Designing a nanobody against a DUF192 domain

The surface this nanobody covers, on a DUF192 domain-containing protein from Anaerolineae, consists of loops and helical stretches that expose oily and aromatic side chains among charged ones.

Target: MNPMSIVEIKNLSRPLHQPLQVAYCKDFGCKLRGLTFRRALAMDEGLLMDNLRESKLDSAIHMMGVFFDLGIIWLGEDLKVIDRQFARRWLSILSPSRPARYILEVHPDRLGEFEIGHEISY

Starting nanobody: QVQLQESGGGLVQPGGSLRLSCAASGSTSSIFMSGWYRQVPGKERELVATILRDDQTGFADSARGRFTISRGNAKNTVYLQMNNLKPEDTAVYYCWSLRKTDKLQVTWGQGTQVTVSS

This is the structural model for those sequences.
Amino acid sequence: MNPMSIVEIKNLSRPLHQPLQVAYCKDFGCKLRGLTFRRALAMDEGLLMDNLRESKLDSAIHMMGVFFDLGIIWLGEDLKVIDRQFARRWLSILSPSRPARYILEVHPDRLGEFEIGHEISY
Amino acid sequence: QVQLQESGGGLVQPGGSLRLSCAASGSTSSIFMSGWYRQVPGKERELVATILRDDQTGFADSARGRFTISRGNAKNTVYLQMNNLKPEDTAVYYCWSLRKTDKLQVTWGQGTQVTVSS
């Protein structure tokens, strides 16, 4: 299992209020784990899951085993924001409005820094 | 389809122990995550413990250090060992399993009552 790399998220459409450095996750093991078992998530950290293709099924998320609320931002193949939703801890299962390739999971207070159509880089 | 059957609940004194079991049957190969939630009447279900397909485990703060979660040899049964029980542990305990097939879905058991009372 490779160590997960850390990438810096930038919003090319609107500068972020503070840095956002997230774990980049594309292998099966890290996707399985996600953010389960974490006690908290800081404002400047998160997870970027890459499903390597656009899919509505593969970009669905669950909060089972996640102990804190999240902001969820879905990105297309072109790294533009497709959808964003607040995810309540423990029981939520959410899907994007359209098929997505990437899932960006952040502290819920970061959701307001992303709007549909914004272009993201990492 | 997956069915879940809980067992092991009951009445116990403070400081006592119980072992809950959750037997899964049906098409269980698609299960990648299982665990236990509990519910006090009038309140929402809350997480107690989680176990992943690779046997990594996690616990709510209220359970950490007192509860353990494990799988049986055939991997179709999940156990919750509950030690040093307290009155605030009184609840209906639900096992659950998470599957990914053509959709992401949760299956819940029917629940087993745990009552901790002197």

Nothing here is measured: the structures are computed, and every verdict on binding comes from a prediction of the interface. Numbering runs sequentially along each chain, without an antibody scheme. Residues belong to the nanobody unless marked as the target's.

At the start, CDR1 and CDR2 lie near target L32, R33 and F37, CDR3 follows target L57 to M64, and the framework covers target W90 and L91. Each mutant is compared with the parent, the best design so far.

Mutant 1. What does L52K+K103R do? Prediction: The effect is negative. In the parent, CDR2's L52 rests against target R33 and F37, while CDR3's K103 grazes target L57. The mutant cannot be placed reliably, but a lysine beside the target's arginine may bring repulsion.

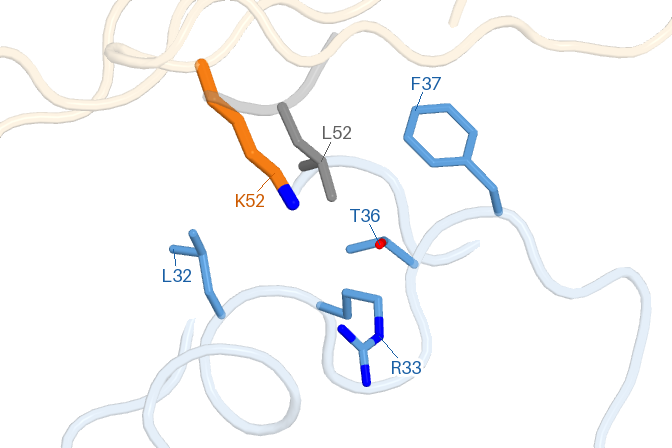
L52K near target L32, R33, T36 and F37, with the old side chain gray, the new one orange and the target's residues blue. These views use one predicted model apiece and draw its polar contacts as dashes; the description keeps to bonds found in a majority of the models.

Mutant 2. How does F32I+G58S fare? Prediction: A much weaker binder is expected. CDR1's F32 lies against target L32 and H62, and CDR2's G58 skims target F37. With no dependable model of the mutant complex, neither the lost ring nor the added serine can be singled out.

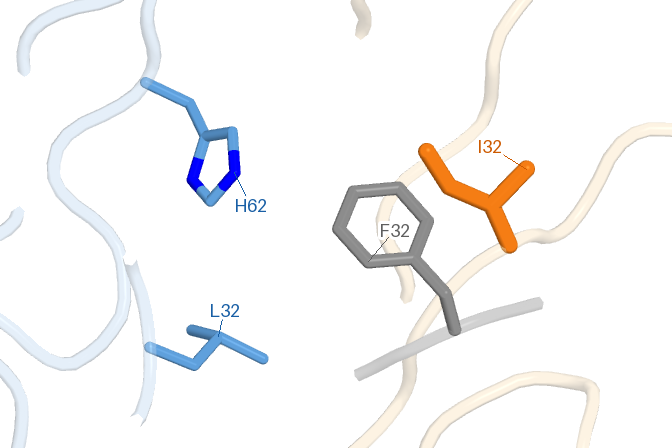
F32I near target L32 and H62.

Mutant 3. What comes of L52F+D102E? Prediction: The effect is positive, and this becomes the parent. F52 keeps the leucine's contacts with target R33 and F37 and also reaches target L32. Framework Y37 gains a hydrogen bond to the backbone of target G65. CDR3's position 102 only brushes target L57 either way, so the broader ring is the likelier cause.

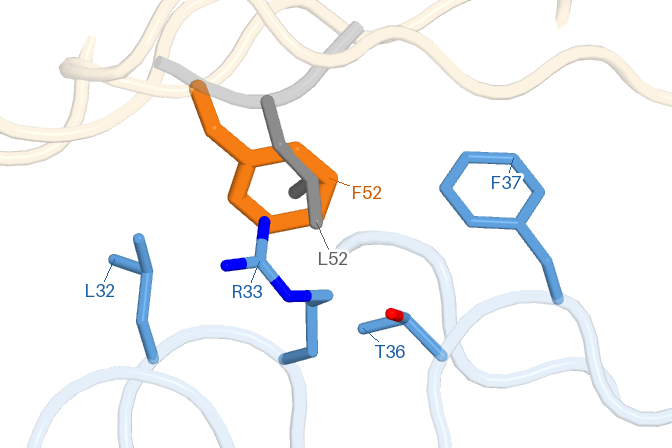
L52F near target L32, R33, T36 and F37.

Mutant 4. Where does F52I+K100Y lead? Prediction: The effect is strongly negative. The swaps remove the ring lying across target L32, R33 and F37, along with the CDR3 lysine touching target L57. The mutant's placement is uncertain, though isoleucine plausibly covers too little of the ring's patch.

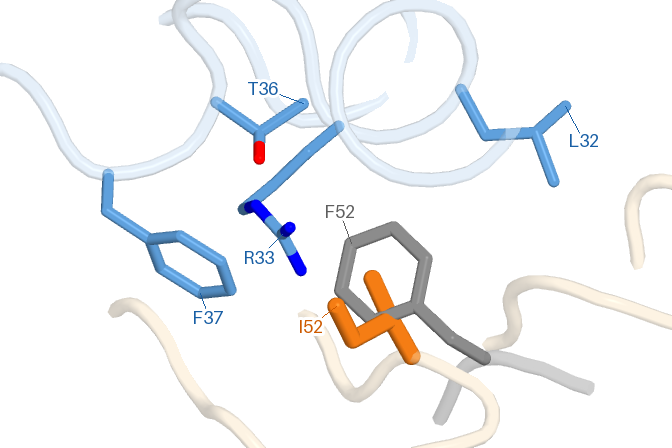
F52I near target L32, R33, T36 and F37.

Mutant 5. What happens with L98P+L104F in CDR3? Prediction: Expect a far weaker binder. The parent's L98 meets target H62 and M64, and L104 fits against target A60, I61, H62 and I93. No trustworthy pose emerges; proline might distort the loop, or phenylalanine might be too bulky.

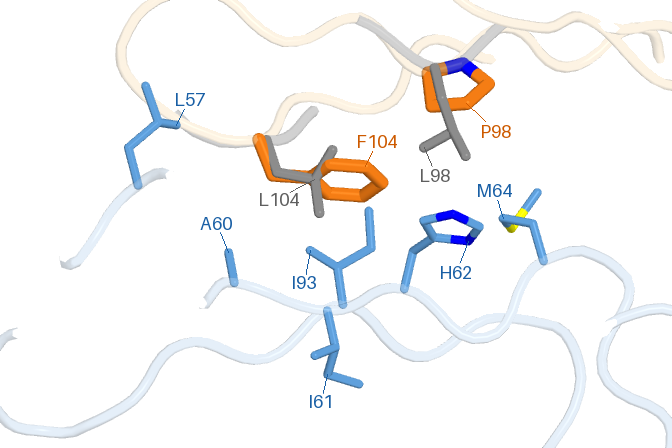
L98P+L104F laid onto the parent's pose, near target L57, A60, I61, H62, M64 and I93.

Mutant 6. How does Q56D+G58S in CDR2 compare? Prediction: The effect is heavily negative. Q56 hydrogen-bonds to target R33 in the parent. Aspartate could in principle pair with that arginine, but the mutant has no reliable placement. G58S, beside target F37, is shared with mutant 2 and is therefore a suspect.

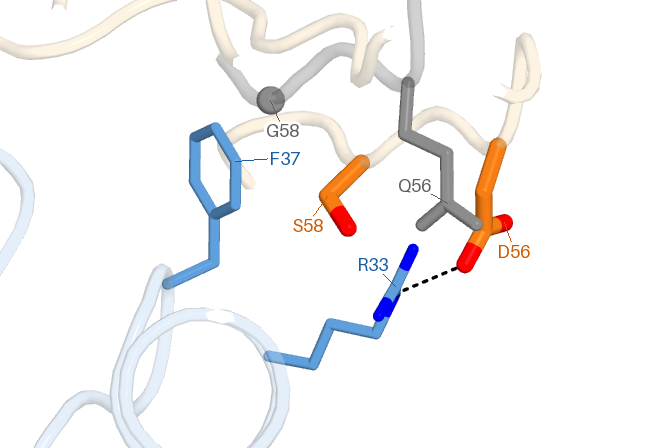
Q56D+G58S near target R33 and F37.

Mutant 7. What follows from T50I+K103E? Prediction: This is expected to be a stronger binder and takes over as parent. CDR2's position 50 still touches target F37, now with a wholly nonpolar side chain that probably suits the ring better. Position 103 still only grazes target L57, and F32 loses target L32. The contacts leave the credit unsettled.

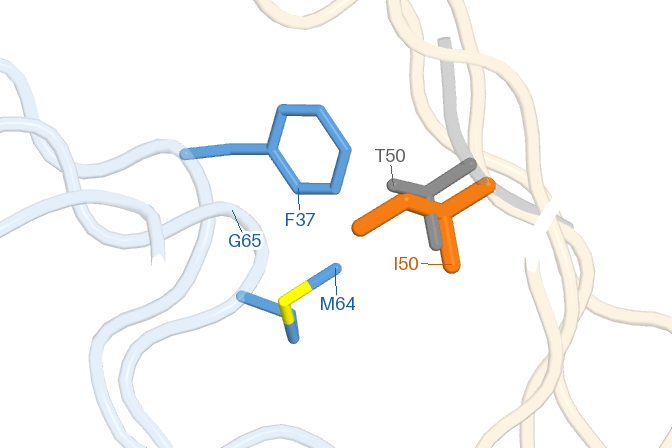
T50I near target F37, M64 and G65.

Mutant 8. What does D54Q+E102F bring? Prediction: A large negative effect. CDR2's D54 forms a salt bridge with target R33, whereas neutral glutamine merely skims target F28 and L32. F52 and Q56 also lose that arginine. Position 102 stays peripheral, so the missing charge is the probable cause.

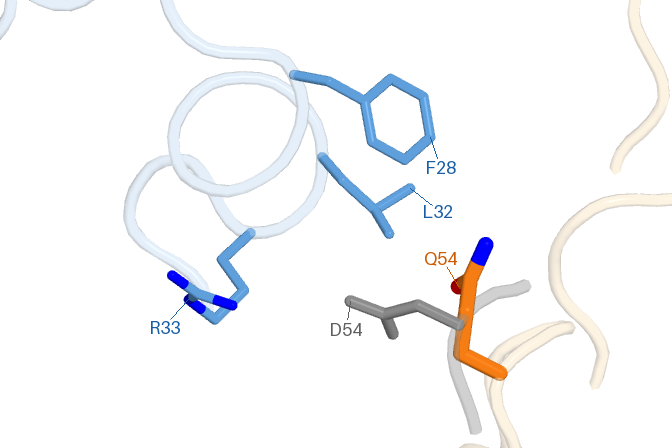
D54Q near target F28, L32 and R33.

Mutant 9. How does G58A+F59L in CDR2 turn out? Prediction: It is expected to bind far more weakly. Alanine presses on target F37, which glycine only skimmed, while F52 loses that ring. Position 59 hardly touches it either way. Even a methyl group at 58 may disturb the neighboring contacts.

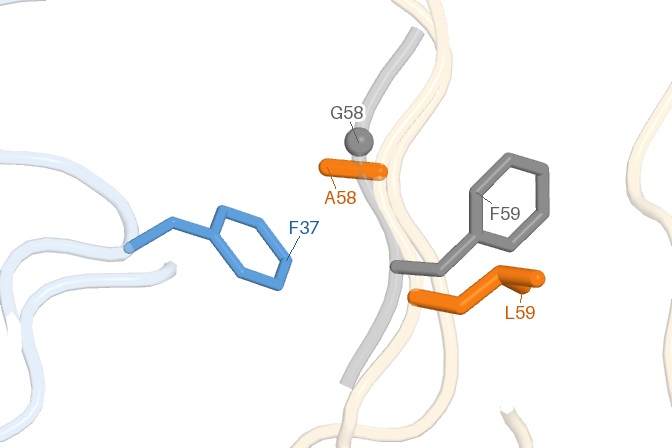
G58A+F59L near target F37.

Mutant 10. What changes with Q56G+K100V? Prediction: The effect is negative. Glycine gives up Q56's hydrogen bond to target R33. Valine keeps contact with target L57 but removes a positive charge near target D58. Either loss could be responsible.

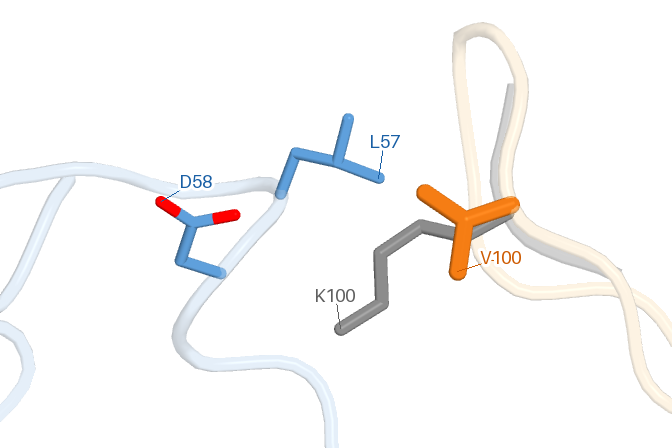
K100V near target L57 and D58.

Mutant 11. What does F32L+R53Y do? Prediction: A stronger binder is expected, giving a new parent. Position 32 moves from target H62 to target F28 and L32. CDR2's Y53 joins it there, where arginine had no lasting contact. Together they appear to cover an oily helical patch. K100 also regains a salt bridge to target D58, present in the starting design.

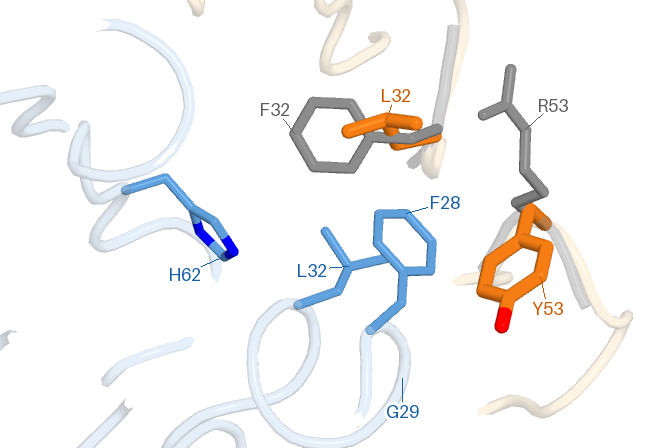
F32L+R53Y near target F28, G29, L32 and H62.

Mutant 12. How does L32F+L104I fare? Prediction: The effect is sharply negative. The restored phenylalanine leaves target F28 and L32 for target H62. Isoleucine at 104 keeps target A60 and I93 but loses target I61. Both swaps give up nonpolar contacts, so both may contribute.

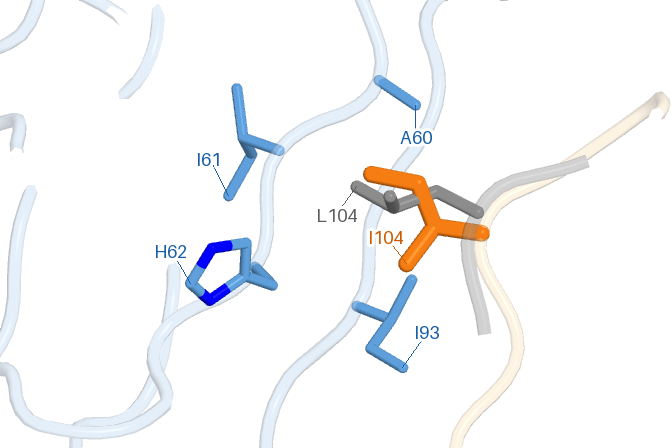
L104I near target A60, I61, H62 and I93.

Mutant 13. Where does L32R+G58V lead? Prediction: To a much weaker expected binder. Arginine still reaches target F28 and L32 but puts a charge against oily side chains. V58 meets target F37 while L47 and I50 lose it, suggesting that valine displaces useful contacts.

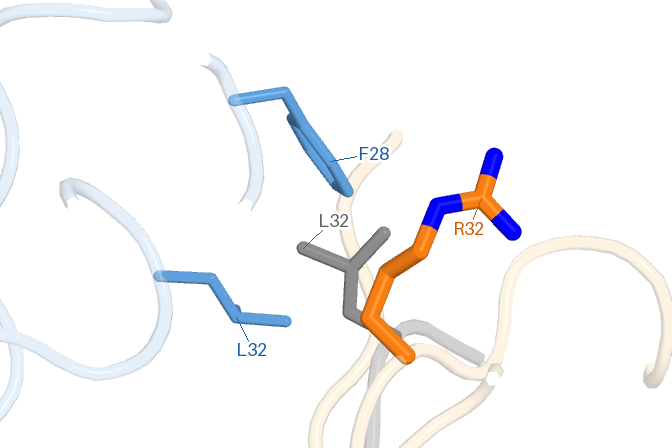
L32R near target F28 and L32.

Mutant 14. What comes of L32I+G58Y? Prediction: The effect is negative. Isoleucine preserves the contacts with target F28 and L32. Tyrosine spreads over target T36, F37 and F67, but L47 and I50 again lose target F37. Its new contacts may only partly repay that loss.

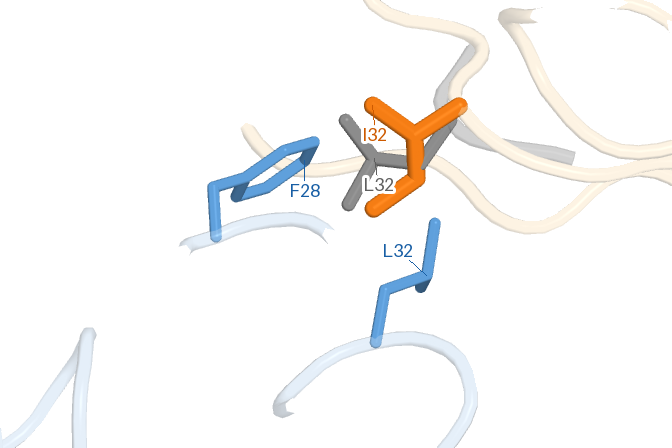
L32I near target F28 and L32.

Mutant 15. What happens with F52L+Y53R? Prediction: Binding is expected to be far weaker. With both starting residues back, position 52 loses target L32, and position 53 only brushes target F28. D54's salt bridge to target R33 also disappears. This supports a role for the aromatic pair without separating its members.

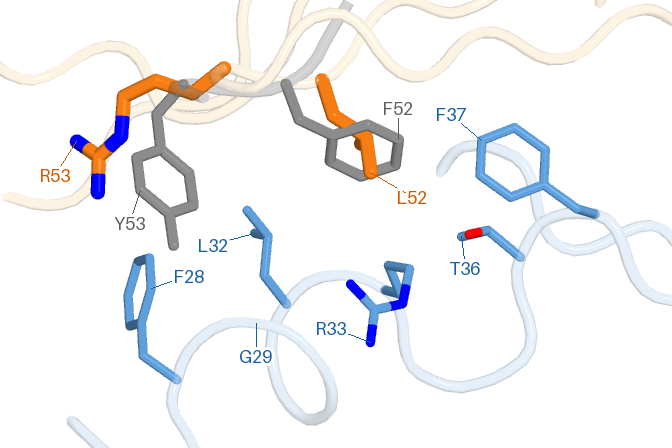
F52L+Y53R near target F28, G29, L32, R33, T36 and F37.

Mutant 16. How does F52N+L98S compare? Prediction: A large negative effect. Smaller polar residues replace the ring on target L32, R33 and F37 and the leucine on target H62. The mutant cannot be positioned with confidence, so lost nonpolar surface is only a plausible explanation.

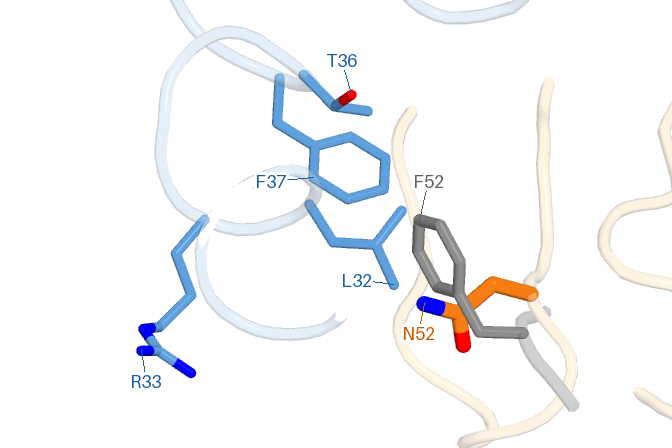
F52N near target L32, R33, T36 and F37.

Mutant 17. What does F52A+L104I bring? Prediction: Expect a much weaker binder. Alanine scarcely reaches target F37 and abandons target L32 and R33, while Y53 loses target F28. I104 keeps the leucine's partners and adds target H62, which points to the missing ring as the main cost.

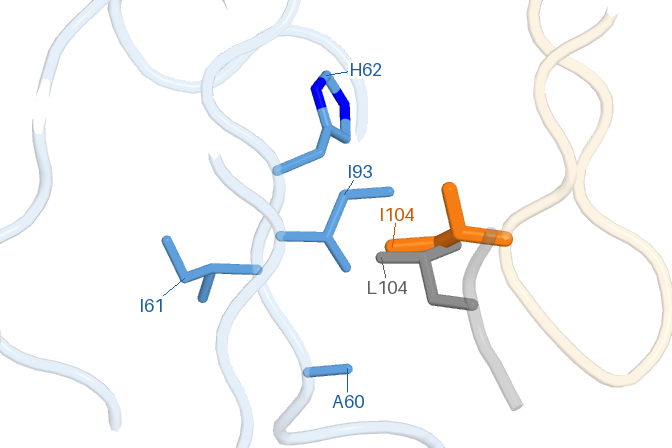
L104I near target A60, I61, H62 and I93.

The best design overall is mutant 11, which carries F32L+T50I+L52F+R53Y+D102E+K103E. It is expected to be a far stronger binder than the start, and its interface is modelled with confidence.

Final nanobody: QVQLQESGGGLVQPGGSLRLSCAASGSTSSILMSGWYRQVPGKERELVAIIFYDDQTGFADSARGRFTISRGNAKNTVYLQMNNLKPEDTAVYYCWSLRKTEELQVTWGQGTQVTVSS

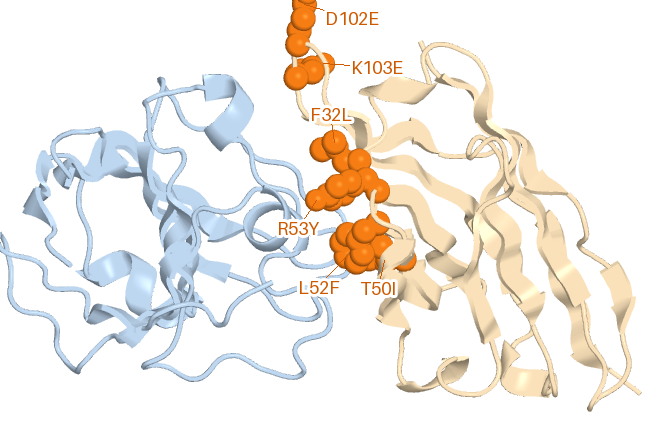
The final complex, with the target pale blue, the nanobody pale orange and side chains that differ from the start as orange spheres.

What does this target want? Although every swap comes paired with another, the predictions favor nonpolar cover for target F28, L32 and F37: leucine at 32, isoleucine at 50, and aromatic rings at 52 and 53. They also favor an acid at 54 facing target R33, with Q56 retained and lysine at 100 beside target D58. Leucines at 98 and 104 supply nonpolar contact along target A60 to H62.

M33, Y37, L47, W96, V106 and W108, never swapped, cover the oily region around target M64, W90, L91 and I93 in the model. Positions 102 and 103 contribute little direct contact.

The predictions argue against smaller or polar residues at 52, a charge at 32, losing the acid at 54, and any replacement tried for G58, where a side chain seems to compete with its neighbors for target F37.